Engineer: The target, a barstar family protein from a Clostridiales bacterium, is: MNIYLLDGKDMTNRDEAYRVIAREMNLPEWFGNNLDALYDCLSEQSKDTAVIFVNTAIAEENLGEYSEKMLACFRDAAQECGYFFKEKR

The starting minibinder is: PRRERTREEFRRLRRQFLRVIARLQRSGLLEVSEEEIRERFRAKLEGSKDFQDVVIELIEWVLEKIEEEED

This is the structural model for those sequences.
Amino acid sequence: MNIYLLDGKDMTNRDEAYRVIAREMNLPEWFGNNLDALYDCLSEQSKDTAVIFVNTAIAEENLGEYSEKMLACFRDAAQECGYFFKEKR
Amino acid sequence: PRRERTREEFRRLRRQFLRVIARLQRSGLLEVSEEEIRERFRAKLEGSKDFQDVVIELIEWVLEKIEEEED
Repeated sequence: MNIYLLDGKDMTNRDEAYRVIAREMNLPEWFGNNLDALYDCLSEQSKDTAVIFVNTAIAEENLGEYSEKMLACFRDAAQECGYFFKEKR
Repeated sequence: PRRERTREEFRRLRRQFLRVIARLQRSGLLEVSEEEIRERFRAKLEGSKDFQDVVIELIEWVLEKIEEEED
């Protein structure tokens, strides 16, 4: 089982948000910094995965509407793949 | 070797969980003693053999503690 903690305080812009996600979740070097690539990587996670995303309100302050699209990717992938995902403002 | 592999996997999961707890405490989101965390691990392990279920239950408990506040 793998436990990933994502902190919205570290996501000061889109590039940094993807850098944080790639670092925390050990995504490959060829990871594209876009929503489609994000969803694909999230959908490849096993049921043995737990993702906790904290300070999403701060991420929203920094990223605006884009943070909502990113969160939707996490929610949708976790639901489809059946692993644990929890967000905390 | 099976017993040792299982103990190693448990230590890895516990280490990951404790690291998450430390980060949450540094962020000011969580205030819980190390003793309370260790007690909860021990109690849950006696009630379950599935380490993943134990870790998920502890995560949920931690998130409830974060939401557990004055209001």

Where do they meet?

Analyst: The binder's first and third helices lie against the target's strands, covering its Met1, Ile3, Leu5, Ile52 and Phe84. Every structure and binding outcome here is computed, not measured.

Engineer: Take proline 1 to serine with glutamate 68 to proline, both lacking steady target contact. Does this mutant hold on more tightly?

Analyst: The prediction says yes, so it becomes the incumbent. Neither new residue makes steady contact, though binder Leu63 gains a backbone hydrogen bond to target Lys88. Any effect seems indirect.

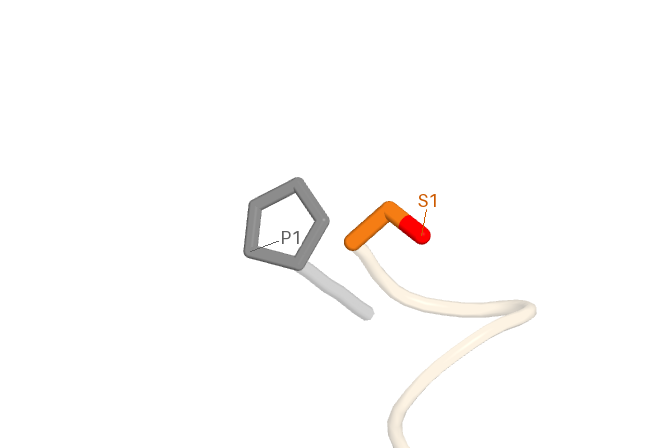
Proline 1 to serine, with no target residue near enough to draw; close-ups show old side chains gray, new ones orange and target residues blue. Dashes in these pictures mark polar contacts in a single prediction; the text follows the consensus of the predictions, so the two can differ.

Engineer: Would serine 27 to lysine with glutamate 70 to serine change binding? Ser27 grazes target Asp7 and Lys9; Glu70 has no steady partner.

Analyst: Essentially no, as modelled, so the incumbent stays. Lys27 forms salt bridges with target Asp7 and Asp10, but exposed charge pairs may barely repay the water they displace.

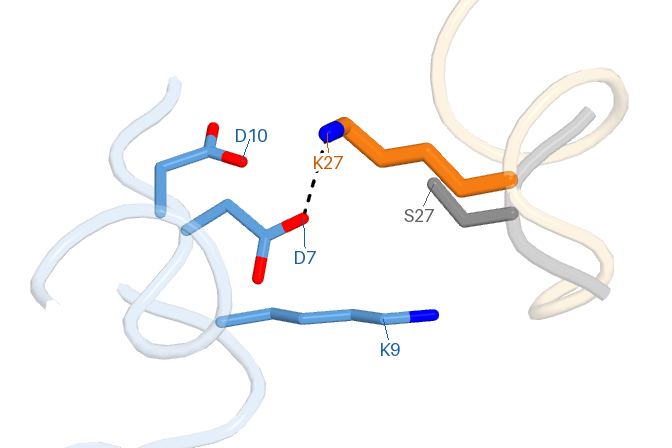
Serine 27 to lysine, beside target Asp7, Lys9 and Asp10.

Engineer: What happens with isoleucine 59 to leucine plus glutamate 70 to serine? Ile59 rests on target Ile3, Ile52 and Phe84.

Analyst: Predicted binding goes up, and both replacements are kept. Leu59 retains the Ile52 and Phe84 contacts while Ser70 has none. Leucine may suit this hydrophobic patch and the helix better, though it is not tested alone.

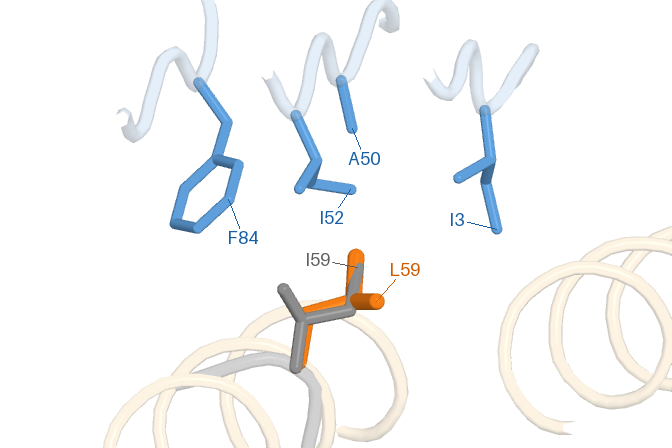
Isoleucine 59 to leucine, among target Ile3, Ala50, Ile52 and Phe84.

Engineer: Arginine 12 to isoleucine, leucine 13 to glutamine, glutamine 16 to glutamate and isoleucine 66 to valine: good idea or bad? The first three engage the target's Met1 to Ile3 stretch, and Ile66 its Lys88.

Analyst: Bad idea; computed affinity drops. Ile12 and Glu16 lose their predecessors' hydrogen bonds, while Gln13 gains one to the target's Met1 backbone. Glutamate cannot donate to a backbone carbonyl as glutamine can, which may contribute.

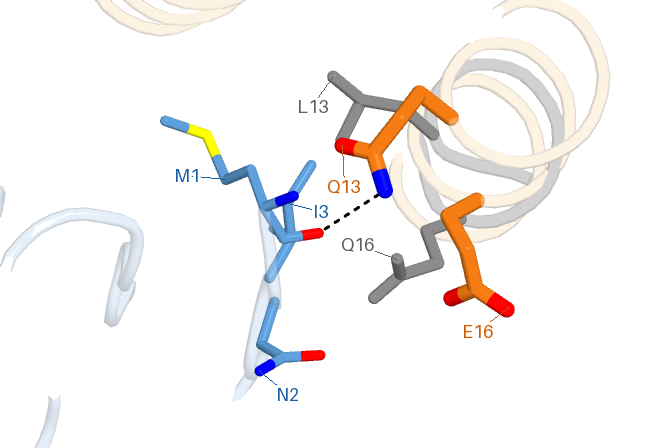
Leucine 13 to glutamine and glutamine 16 to glutamate, near target Met1, Asn2 and Ile3.

Engineer: Claim: glutamate 9 to aspartate with glutamine 16 to phenylalanine binds about like the incumbent. Glu9 brushes target Met1, and Gln16 hydrogen-bonds to the backbone of Met1 and Ile3. True or false?

Analyst: False; it is predicted to bind far worse. No reliable pose emerges, so the contacts cannot say why. I suspect the ring, which cannot replace those hydrogen bonds.

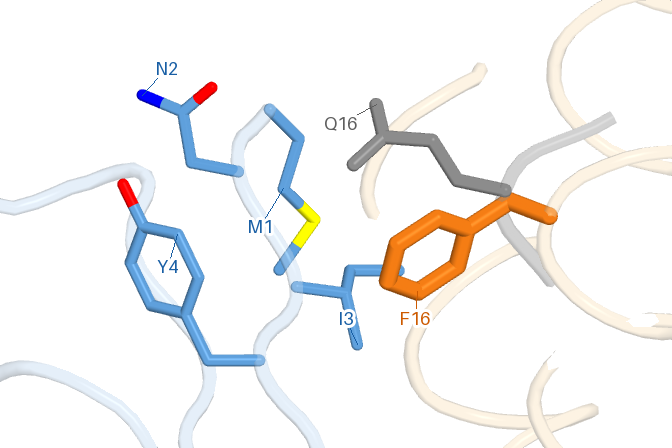
Glutamine 16 to phenylalanine, beside target Met1 through Tyr4.

Engineer: Is leucine 63 to valine a gain or a loss? Leu63 touches target Ile52, Phe84, Lys86 and Lys88.

Analyst: A predicted gain, and the new incumbent. Val63 keeps only Ile52 and Lys86, but binder Leu59 now reaches target Ile3 and binder Glu69 pairs with target Lys9. The smaller side chain may let the helix settle better.

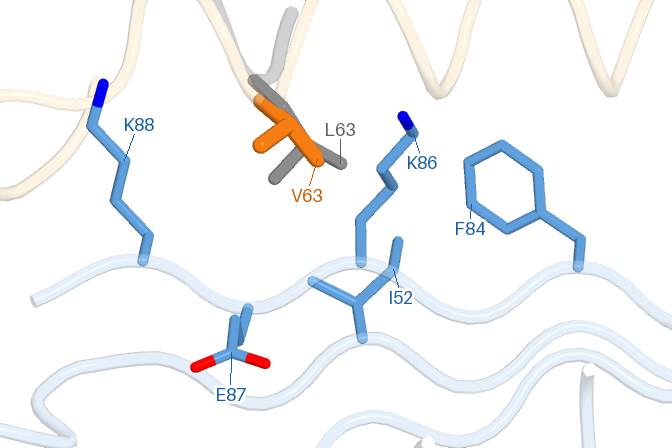
Leucine 63 to valine, with target Ile52, Phe84, Lys86 and Lys88.

Engineer: Gln52 lies against target Met1. Does glutamine 52 to arginine tighten the grip?

Analyst: Seemingly not; the modelled grip stays similar, and the incumbent stands. Arg52 trades Met1 for a salt bridge with target Asp48, perhaps an even exchange.

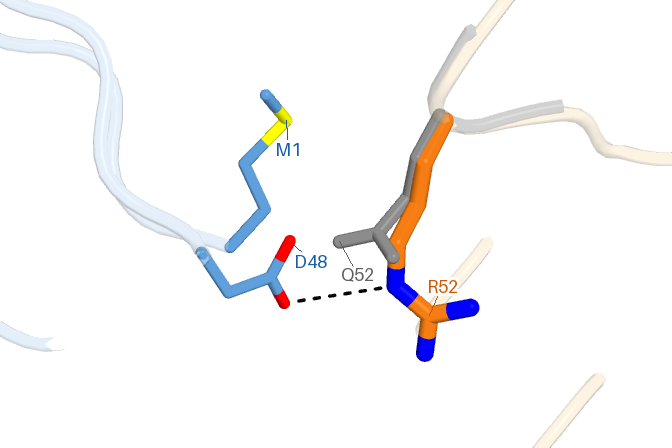
Glutamine 52 to arginine, near target Met1 and Asp48.

Engineer: Would arginine 7 to glutamate with serine 27 to lysine bind any differently? Arg7 has no steady contact, and Ser27 skims target Asp7.

Analyst: No real difference is expected, so neither is kept. Lys27 again bridges to target Asp7 and Asp10 without evident benefit.

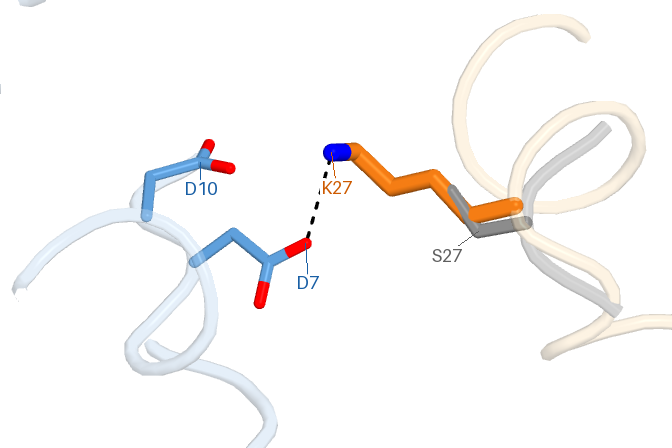
Serine 27 to lysine, facing target Asp7 and Asp10.

Engineer: What happens with leucine 13 to isoleucine, glutamine 16 to alanine, arginine 23 to lysine and leucine 29 to glutamine? The first two contact target Met1 and Ile3, Arg23 its Leu5 and Glu24, and Leu29 its Val54 and Asn55.

Analyst: Binding goes down in the prediction. Lys23 preserves arginine's contacts, but Ala16 loses the backbone hydrogen bonds, Ile13 loses Ile3, and Gln29 gives up packing for a hydrogen bond to Asn55. Any of these could contribute.

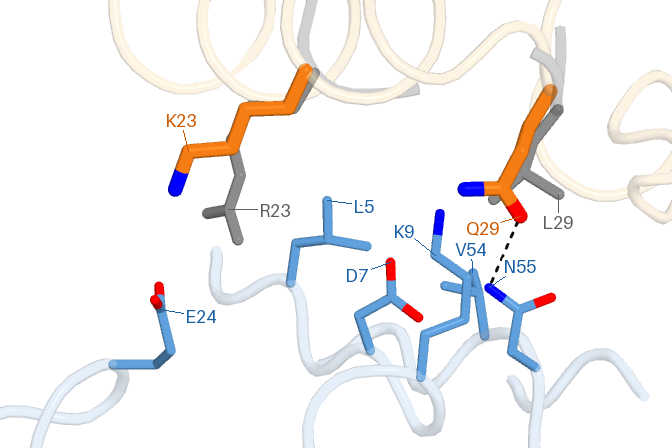
Leucine 29 to glutamine and arginine 23 to lysine, with target Leu5, Glu24, Val54 and Asn55.

Engineer: Arginine 23 to tryptophan, giving up the residue that covers target Leu5 and pairs with its Glu24: good idea or bad?

Analyst: Bad; predicted affinity falls sharply. Trp23 still meets Leu5, but the salt bridge is gone, and the rigid ring may be hard to accommodate.

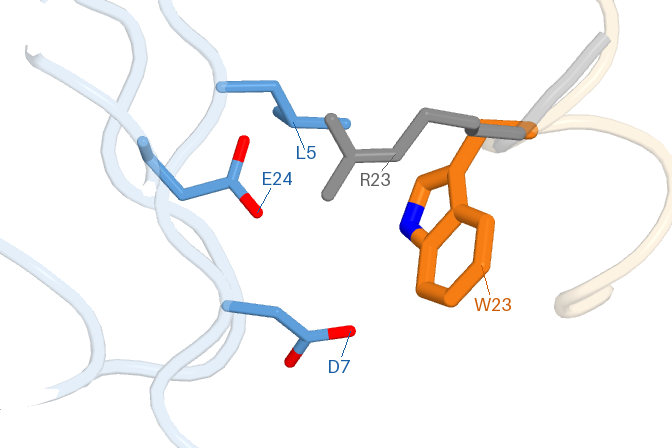
Arginine 23 to tryptophan, near target Leu5, Asp7 and Glu24.

Engineer: Claim: leucine 24 to methionine with glutamine 52 to asparagine matches the incumbent. The old residues touch target Leu5 and Met1, respectively.

Analyst: False; it is modelled to bind worse. Both keep their partners, so the contacts offer little explanation.

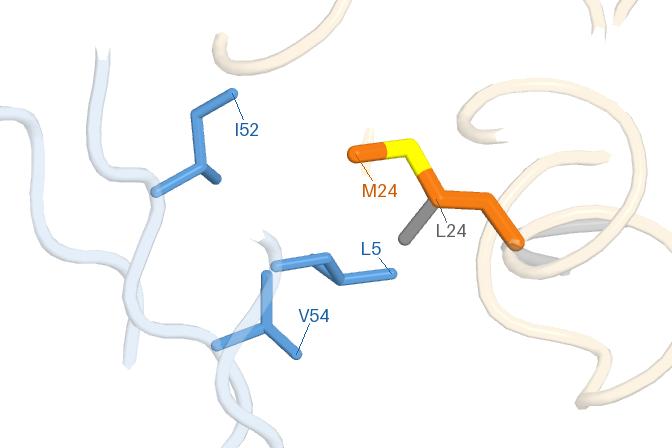
Leucine 24 to methionine, with target Leu5, Ile52 and Val54.

Engineer: And glutamine 52 to asparagine alone, there beside target Met1: gain or loss?

Analyst: A computed wash, and it is not kept. Asn52 still touches Met1. That points to Met24 in the previous mutant, perhaps because it is floppier than leucine.

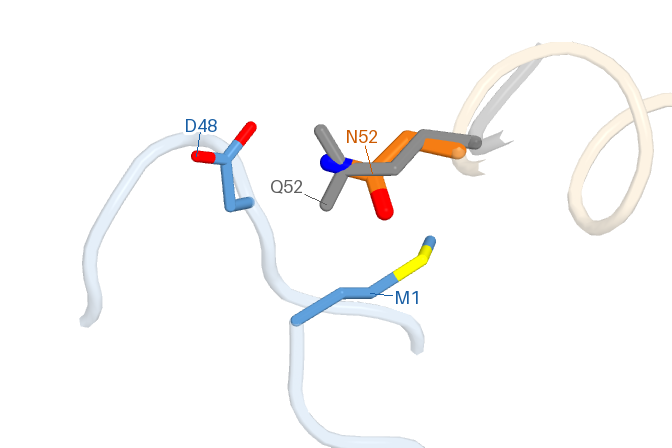
Glutamine 52 to asparagine, near target Met1 and Asp48.

Engineer: Do valine 20 to tryptophan, leucine 24 to isoleucine, glutamine 52 to glycine and isoleucine 56 to leucine together strengthen the hold? The first two sit on target Leu5, the others on its Met1, with Ile56 also on Phe84.

Analyst: Seemingly not; the predicted hold loosens greatly. Trp20 spreads over target Ile3, Leu5 and Ile52, yet binder Arg12 loses its hydrogen bonds. The ring may wedge the partners apart, and glycine may weaken the helix.

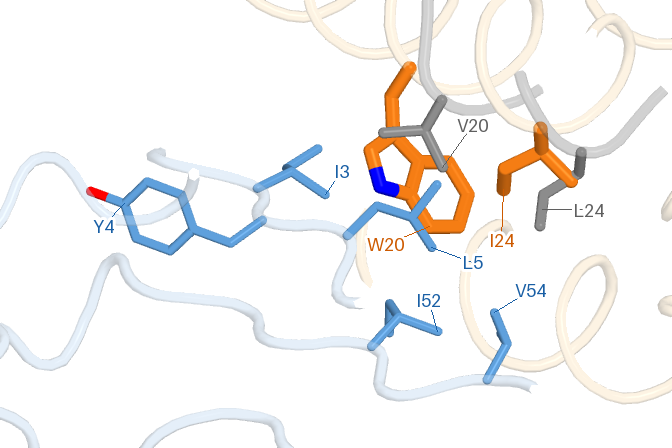
Valine 20 to tryptophan and leucine 24 to isoleucine, with target Ile3, Leu5, Ile52 and Val54.

Engineer: Would valine 20 to arginine with glutamate 60 to glutamine alter binding? Val20 contacts target Leu5, and Glu60 its Phe84.

Analyst: Yes, it is expected to be much weaker. Gln60 keeps Phe84, while Arg20 leaves Leu5 and hydrogen-bonds to the target's Ile3 backbone. A long, charged side chain probably fits this greasy spot poorly.

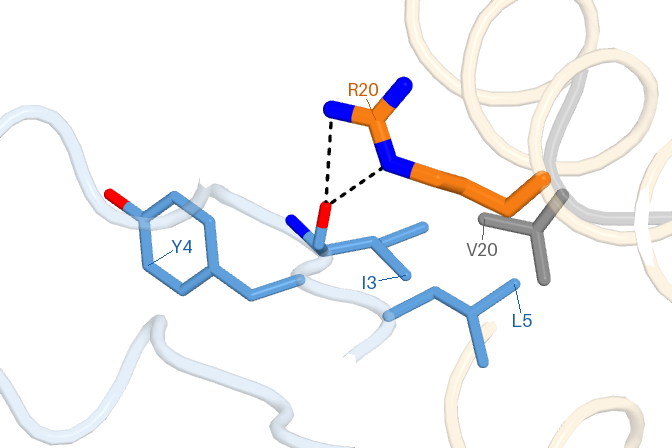
Valine 20 to arginine, beside target Ile3, Tyr4 and Leu5.

Engineer: What happens with glutamate 9 to aspartate, serine 27 to lysine, glutamine 52 to arginine and isoleucine 56 to alanine? Glu9 has no steady partner, Ser27 grazes target Asp7, and the last two touch its Met1, with Ile56 also on Phe84.

Analyst: Predicted binding goes up, and all four enter the incumbent. Lys27 makes its salt bridges, and Arg52 now lies on target Phe84, hydrogen-bonding to the backbone of Lys47 and Gly82. Arg52 alone is neutral, so Ala56 may make room for it, though no mutant isolates that.

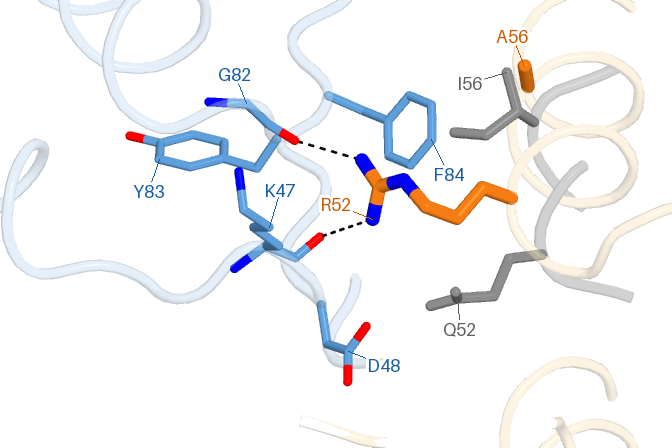
Glutamine 52 to arginine and isoleucine 56 to alanine, with the old binder laid onto the new pose, near target Lys47, Gly82 and Phe84.

Engineer: Valine 20 to isoleucine, arginine 23 to serine, glutamate 69 to leucine and aspartate 71 to asparagine: good or bad? Val20 now touches target Ile3, Arg23 its Leu5 and Glu24, and the others nothing steadily.

Analyst: Neither; modelled binding holds steady, so the incumbent remains. Ile20 keeps Ile3, Leu69 meets target Lys9, and Ser23 loses the salt bridge. Unless the others compensate, that bridge is dispensable, making bulk the likelier trouble with Trp23.

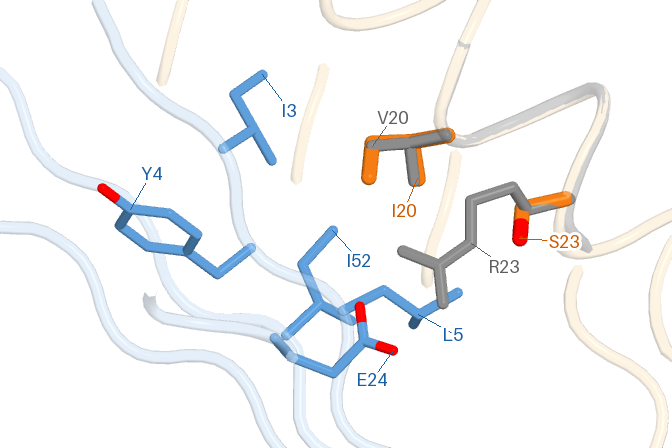
Valine 20 to isoleucine and arginine 23 to serine, with target Ile3, Leu5 and Glu24.

Engineer: Claim: arginine 5 to lysine, leucine 24 to phenylalanine, glutamate 60 to phenylalanine and glutamate 69 to arginine leave binding about equal. Leu24 contacts target Leu5, Glu60 brushes its Lys86, and the others lack steady partners.

Analyst: False; the prediction is far worse. Phe24 adds target Val54 and Phe60 leans on Lys86, but binder Gln16 loses its hydrogen bond to target Ile3, and binder Arg52 slips off Phe84. The rings may displace both helices.

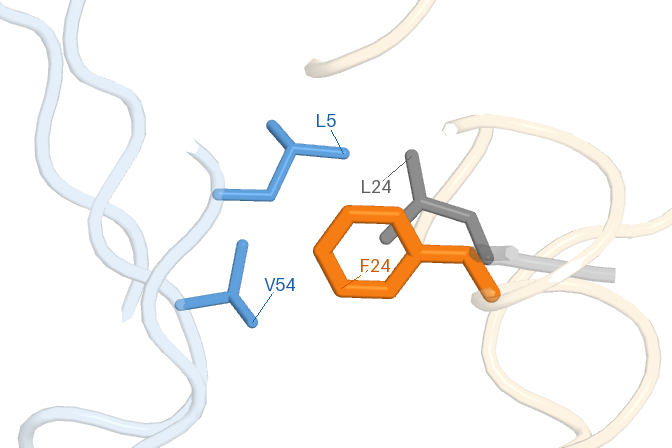
Leucine 24 to phenylalanine, beside target Leu5 and Val54.

Engineer: Which design comes out best?

Analyst: The mutant that introduces Ala56, predicted to bind far better than the start: SRRERTREDFRRLRRQFLRVIARLQRKGLLEVSEEEIRERFRAKLEGSKDFRDVVAELLEWVVEKIEPESD

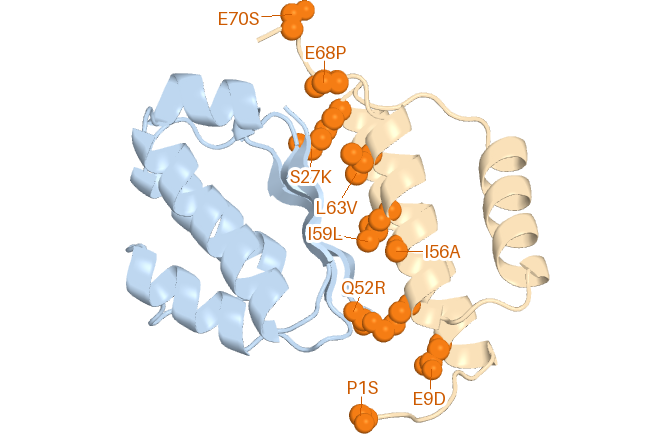
The final complex, with the target pale blue, the binder pale orange and side chains that differ from the start as orange spheres.

Engineer: So what does this target want?

Analyst: The predictions favor hydrogen-bond donors, binder Arg12 and Gln16, along the target's Met1 to Ile3 backbone. They favor modest aliphatic side chains on its hydrophobic face: binder Val20 on Ile3, Leu24 on Leu5 and Leu59 on Ile52 and Phe84, with Val63 by Lys86 and Lys88. Binder Arg52 is favored in company with Ala56, while added salt bridges alone seem to offer little.

Avoid tryptophan at binder position 23 and probably methionine at 24. Mutants that replace Gln16, or put arginine or a ring at 20 or rings at 24 and 60, are also disfavored, though each carries other replacements too.